Minibinder design against a Phascolarctobacterium carbon-nitrogen hydrolase family protein

Target sequence: MKVALCHLELSNGPEQKNIELLEKAVRIAAEKGANWVITPETAVQGYYFYKLEPETKVDKQPSSKLSFLLSLVKDYGLFLFLGCGEYDSELNCNFNSCIVFEPSGEICGRHRKIISHGIGAEAWARTADVLKPIDCLNIKVGVLVCADAWYSEHAKKMQKKGAQIIIDIAAWRGLQRKFVAIR

Starting binder, 70 residues: SDVLLLTPPSLRSAPRRYSPAERRHARALRRLARAARAARRARGEPSRPLIIIRVRAGPGSEIVERDLDV

Computed backbone of the complex, before any changes:
Amino acid sequence: MKVALCHLELSNGPEQKNIELLEKAVRIAAEKGANWVITPETAVQGYYFYKLEPETKVDKQPSSKLSFLLSLVKDYGLFLFLGCGEYDSELNCNFNSCIVFEPSGEICGRHRKIISHGIGAEAWARTADVLKPIDCLNIKVGVLVCADAWYSEHAKKMQKKGAQIIIDIAAWRGLQRKFVAIR
Amino acid sequence: SDVLLLTPPSLRSAPRRYSPAERRHARALRRLARAARAARRARGEPSRPLIIIRVRAGPGSEIVERDLDV
């Protein structure tokens, strides 16, 4: 199986800039044979979107803004692990999520960030308390968001629940260089 | 290998661009990798990979593709 790690330079708004970057990234990854495409934390909004514009509305997902992106997921027949803020209408609050889209374009699972860096850039989101692997074609995946992975017990719980892969999507303060995975 | 860690390259080759929090995070994942491997060895079980994948936002977009054997 081929996995694309999309390390991206994201805007903190407007969302359309990031969505267009994601569409390009998915196309490039799929053309190189990727079965899974993984994005950073808050890939749609950008990590600092709320600090810059505190009244920004967070959409329920899937949003119609993602329609073309999700058409690429379907057309290429891949999984997309999308870092995206999402509104939960039942709880009337936002979450900092990784949303997993399956090859049909439907959501097959999500992980909601459980460790927050506090009130600043993440004040728009409530923290969750669920650690549950996501099934991606008979592969159990433990998805974590950034600081969730600081605590090894989170990944251990995912592994005890059958996770074979741990995915951590993150945002960094902008002093990073390009990187290659090490095996 | 019990664990495959797919992370950014060595901090030595990427001059000190990581925060203390980011470094703590990488160390936590490596400790988990070692502990999982040791526990399997102690039980006499065959090596089974725990694959750890990390994707980040930051300067300079890059798409890295890897083949996984799961």

The site lay along two target strands, Met1 to His7 and Ile165 to Asp168, which paired with the binder's third and second strands respectively. The binder's second helix rested against target Ala149 to Lys156. Nothing was assayed: all structures and effects on binding were model predictions. Each trial modified the incumbent, the best design so far.

Trial 1, V55I/P59T, reduced predicted binding. Binder Val55, in the second strand, had nestled among target Leu5, Cys6, His7, Ile38, Thr39 and Pro40, while loop residue Pro59 only grazed the target. The variant had no reliable pose. Isoleucine may have crowded the pocket, or losing proline may have loosened the loop.

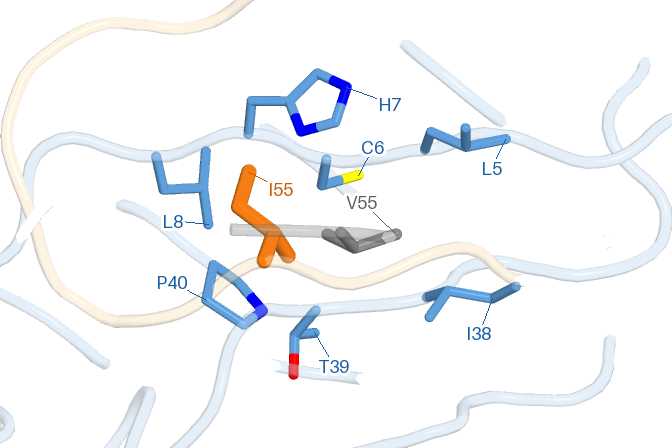
V55I overlaid on the earlier pose near target Leu5, Ile38 and Pro40, with the old side chain gray, the new orange and target residues blue. Throughout, dashed lines are the polar contacts of just the one model drawn; some don't hold up in repeat predictions, and the text doesn't count them.

Trial 2, L32M/R56Q, gave a better predicted binder and became the incumbent. Binder Met32, in the second helix, kept leucine's contact with target Ala155 but left Lys156. Binder Gln56 lost a backbone pairing with target Leu8, but added packing on Ala170 and Arg173 and a hydrogen bond to the Gly174 backbone. A neutral side chain plausibly sat more comfortably beside that arginine.

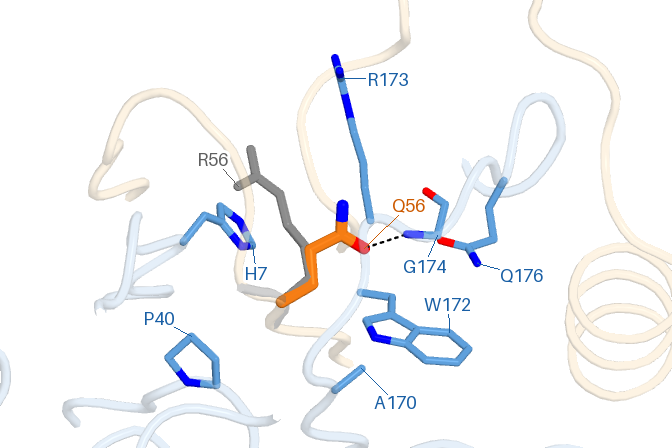
R56Q beside target Ala170, Trp172, Arg173 and Gly174.

In trial 3, L29F/L68N, the modelled interaction got weaker. Binder Phe29 reached target Ala149 and Asp168, but Asn68 lost leucine's packing on target Met1 and Val3 and its backbone bond to Met1, and the pose shifted. A polar residue probably anchored the third strand's end poorly.

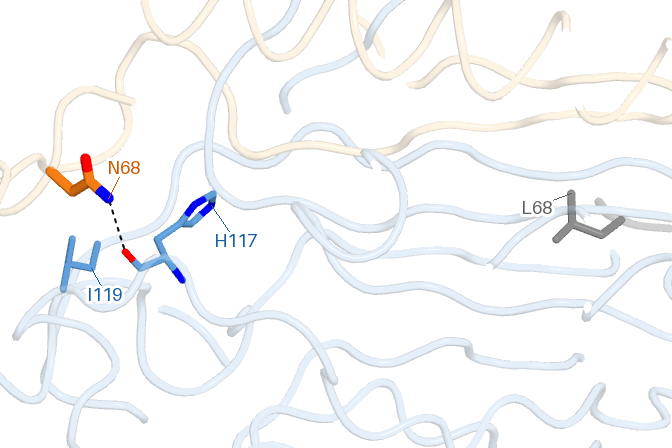
L68N near target His117 and Ile119, with the old binder overlaid on the new pose.

Trial 4, R24K/I52P, was predicted to be harmful. Binder Lys24 lay against target Trp150 as arginine had, and position 52 still only brushed Ile166. Proline may have distorted the second strand, since neighbouring binder Ile53 lost contact with target Ile38.

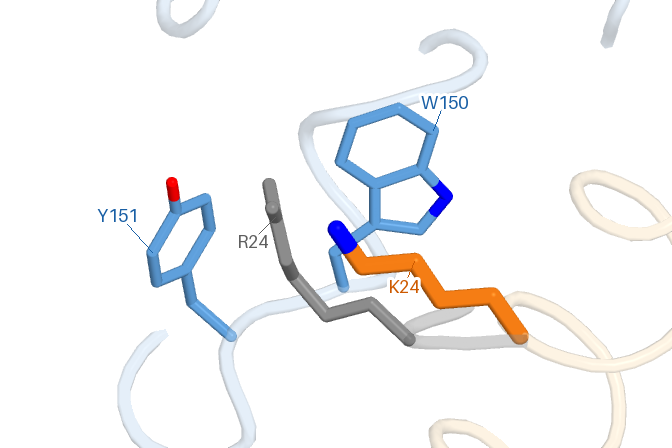
R24K beside target Trp150 and Tyr151.

With I52E/V55T in trial 5, the modelled interface deteriorated sharply. No credible pose remained. Threonine matched valine's size but brought a hydroxyl to a largely nonpolar pocket, while glutamate put a charge near target Ile166. Either could have been responsible.

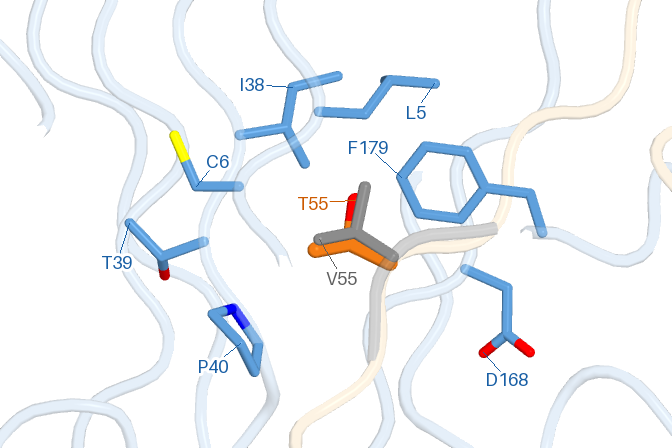
V55T among target Leu5, Cys6, Ile38, Thr39 and Pro40.

Trial 6, L4F/L6R/P9R/R30F, produced a poorer predicted binder. Binder Phe4 kept leucine's contact with target Ala181, and Phe30 merely skimmed Ile182. Neither new arginine held a stable contact, and the binder's packing from Leu6 onto target Leu5 and from Pro8 onto target His7 disappeared. Losing that packing may have mattered.

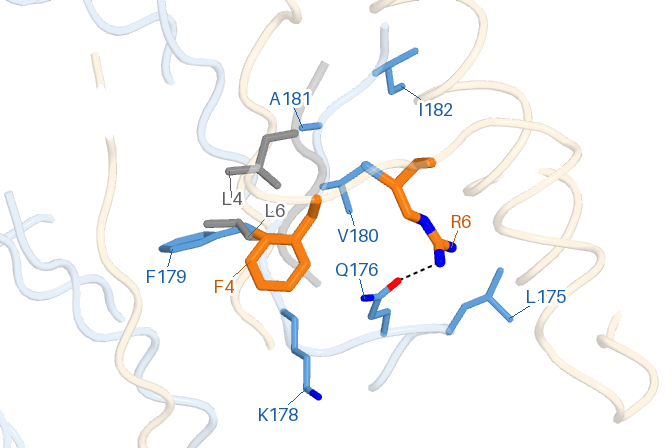
L4F/L6R near target Phe179, Val180, Ala181 and Ile182.

Trial 7, L11I/L29F, left predicted binding essentially unchanged. Binder position 11, in the first helix, exchanged target Arg173 for Leu175, and Phe29 touched target Asp168. That phenylalanine seemed tolerated here pointed toward L68N as the problem in trial 3.

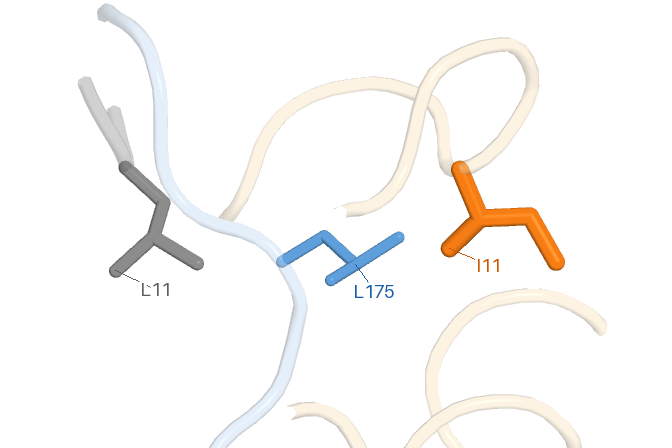
L11I beside target Leu175, with the old binder overlaid on the new pose.

In trial 8, L29I/V55K, predicted binding was greatly reduced. The model could not place the binder confidently. Binder Leu29 had made little contact, whereas a long, charged lysine seemed ill suited to valine's pocket. Larger, polar and charged replacements for binder Val55 had all accompanied loss of the pose, suggesting a snug nonpolar fit, though none was tested alone.

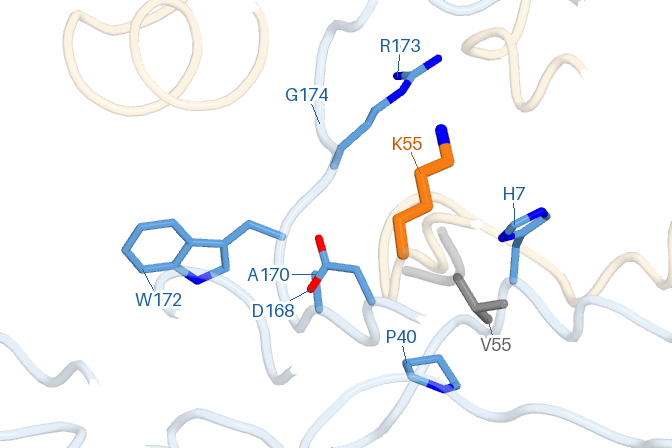
V55K overlaid on the earlier pose near target His7, Pro40 and Asp168.

Trial 9, R31L/V64N, made the modelled interaction much weaker. It yielded no dependable pose. Binder Arg31 had scarcely reached target Trp150, and binder Val64 had paired with target Leu5 through its backbone. Asparagine favors strands less than valine does, which may have undermined that pairing.

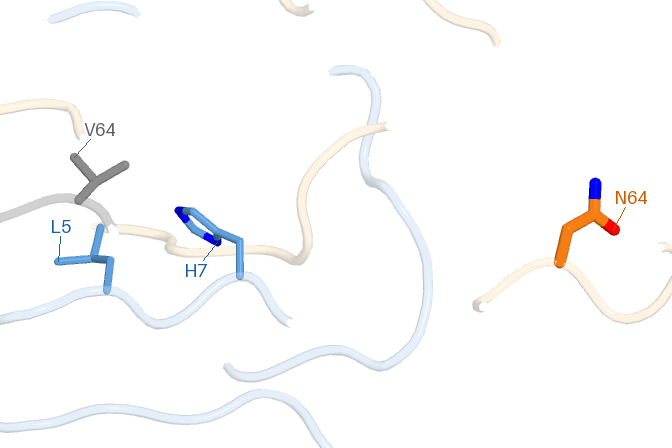
V64N overlaid on the earlier pose near target Leu5 and His7.

Trial 10, E22Q/L50E, was predicted to be very harmful. Again the placement was uncertain. Binder Glu22 had lain loosely near target Arg173, and binder Leu50 had leaned on target Gln159. Removing a charge complementary to the arginine, or making the second strand's start acidic, could each have contributed.

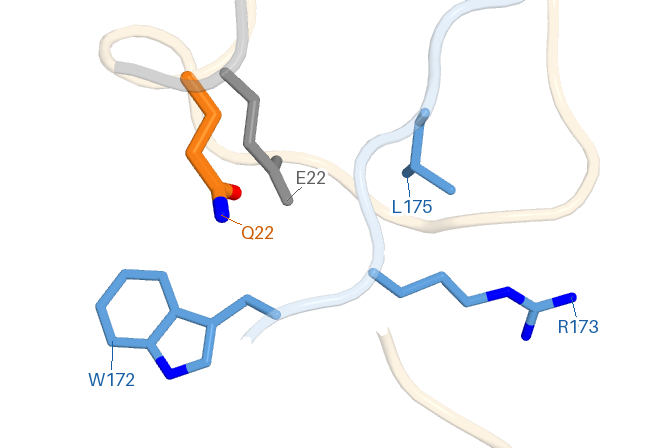
E22Q overlaid on the earlier pose near target Trp172, Arg173 and Leu175.

Trial 11, E22A/M32N/R54P/E65W, gave a far poorer predicted binder. With no convincing pose, the cause stayed unresolved. Binder Met32 had contacted target Ala155, binder Arg54 had formed a salt bridge with Asp168, and binder Glu65 had sat against Lys2 and Lys32. The changes removed both acids from basic surroundings and put proline into a paired strand.

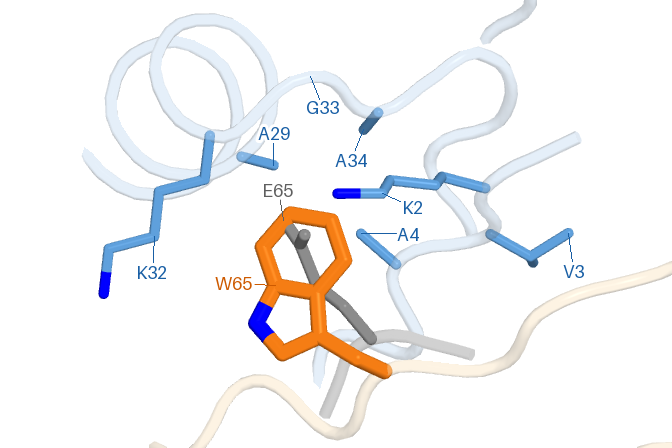
E65W near target Lys2, Ala4 and Lys32.

Trial 12, A39L/L50F, improved the modelled interface and became the incumbent. In the binder's second helix, Leu39 reached target Gln159 and Lys160, where alanine had made no lasting contact. Binder Phe50 extended beyond target Gln159 to Gln164 and Ile166. The pose shifted, and binder Met32 also met Ile166. The larger nonpolar side chains probably covered this patch more fully.

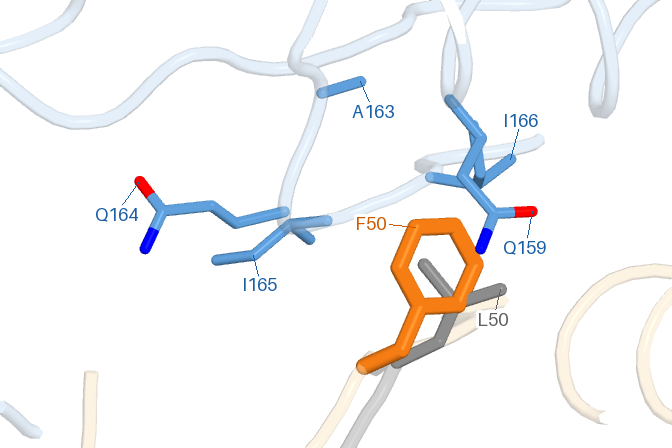
L50F against target Gln159, Gln164 and Ile166.

After H25L/F50T in trial 13, the modelled interaction was far weaker. Binder Leu25 still touched target Trp150 but lost histidine's hydrogen bond to it and the contact with Cys146. Binder Thr50 barely reached target Gln159, and the pose moved. As with glutamate earlier, position 50 appeared to miss its nonpolar bulk, although the lost hydrogen bond could also have mattered.

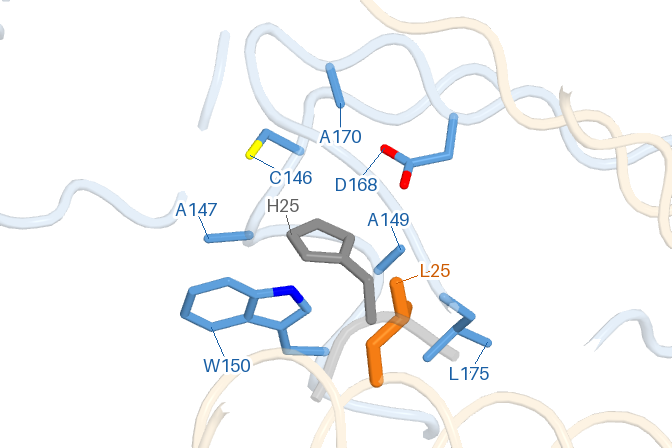
H25L near target Cys146, Ala149 and Trp150.

Trial 14, I53L/R54A/G58A/R66E, improved predicted binding and became the incumbent. Binder Leu53 exchanged target Ile38 for Ile165, and Ala58 moved its backbone pairing from target Leu8 and Glu9 to His7. Binder Glu66 preserved the pairing with target Val3. Binder Ala54 gave up the salt bridge to target Asp168, which instead hydrogen-bonded to binder His25, while binder Glu22 gained a salt bridge to target Arg173. Removing arginine may have made room for this rearrangement, but no change was isolated.

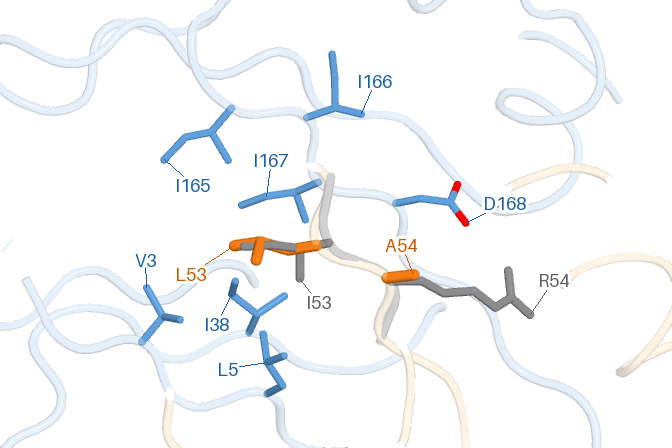
I53L/R54A near target Leu5, Ile165, Ile167 and Asp168.

Trial 15, A21D/P59R, was predicted to be harmful. Binder Asp21 gained contact with target Trp172, but Arg59 replaced proline's packing on target Arg173 with a nearby like charge. Repulsion was plausible, as was the loss of loop rigidity shared with P59T.

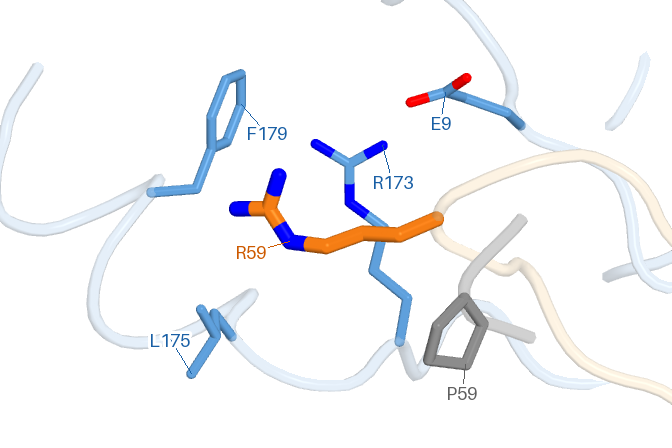
P59R near target Glu9, Arg173 and Leu175.

The best design came from trial 14 and carried L32M/A39L/L50F/I53L/R54A/R56Q/G58A/R66E. It was a far better predicted binder than the start, with a confidently modelled interface.

Final sequence: SDVLLLTPPSLRSAPRRYSPAERRHARALRRMARAARALRRARGEPSRPFIILAVQAAPGSEIVEEDLDV

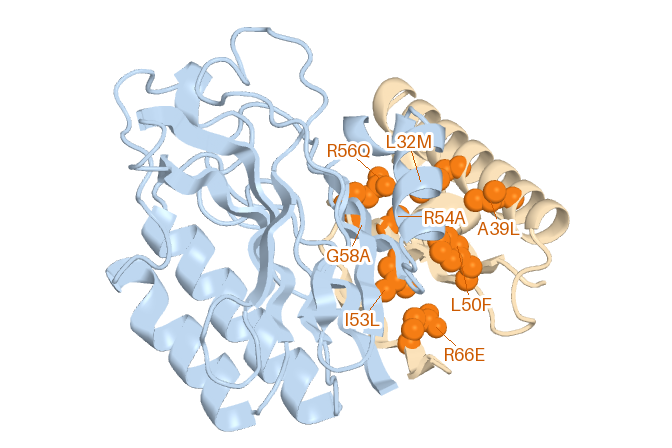
The final complex, with the target pale blue, the binder pale orange and side chains differing from the start shown as orange spheres.

Overall, the predictions favored intact pairing of binder residues 51 to 55 and 62 to 68 with the target's strands, supported by nonpolar side chains. These were valine at 55 by target Ile38 and Pro40, leucine or isoleucine at 53 by Leu5 and Ile167, and leucine at 68 by Met1 and Val3. They also favored bulky nonpolar residues at binder positions 32, 39 and 50, covering target Ala155, Gln159 and Ile166. Polar preferences were histidine at 25 for target Trp150 and Asp168, and, around target Arg173, glutamate at 22 and neutral residues at 56 and 59. Because changes always came in groups, each preference remained an inference. The predictions argued against replacing binder Val55, putting proline in the second strand or asparagine in the third, making position 50 polar, and adding positive charge beside target Arg173.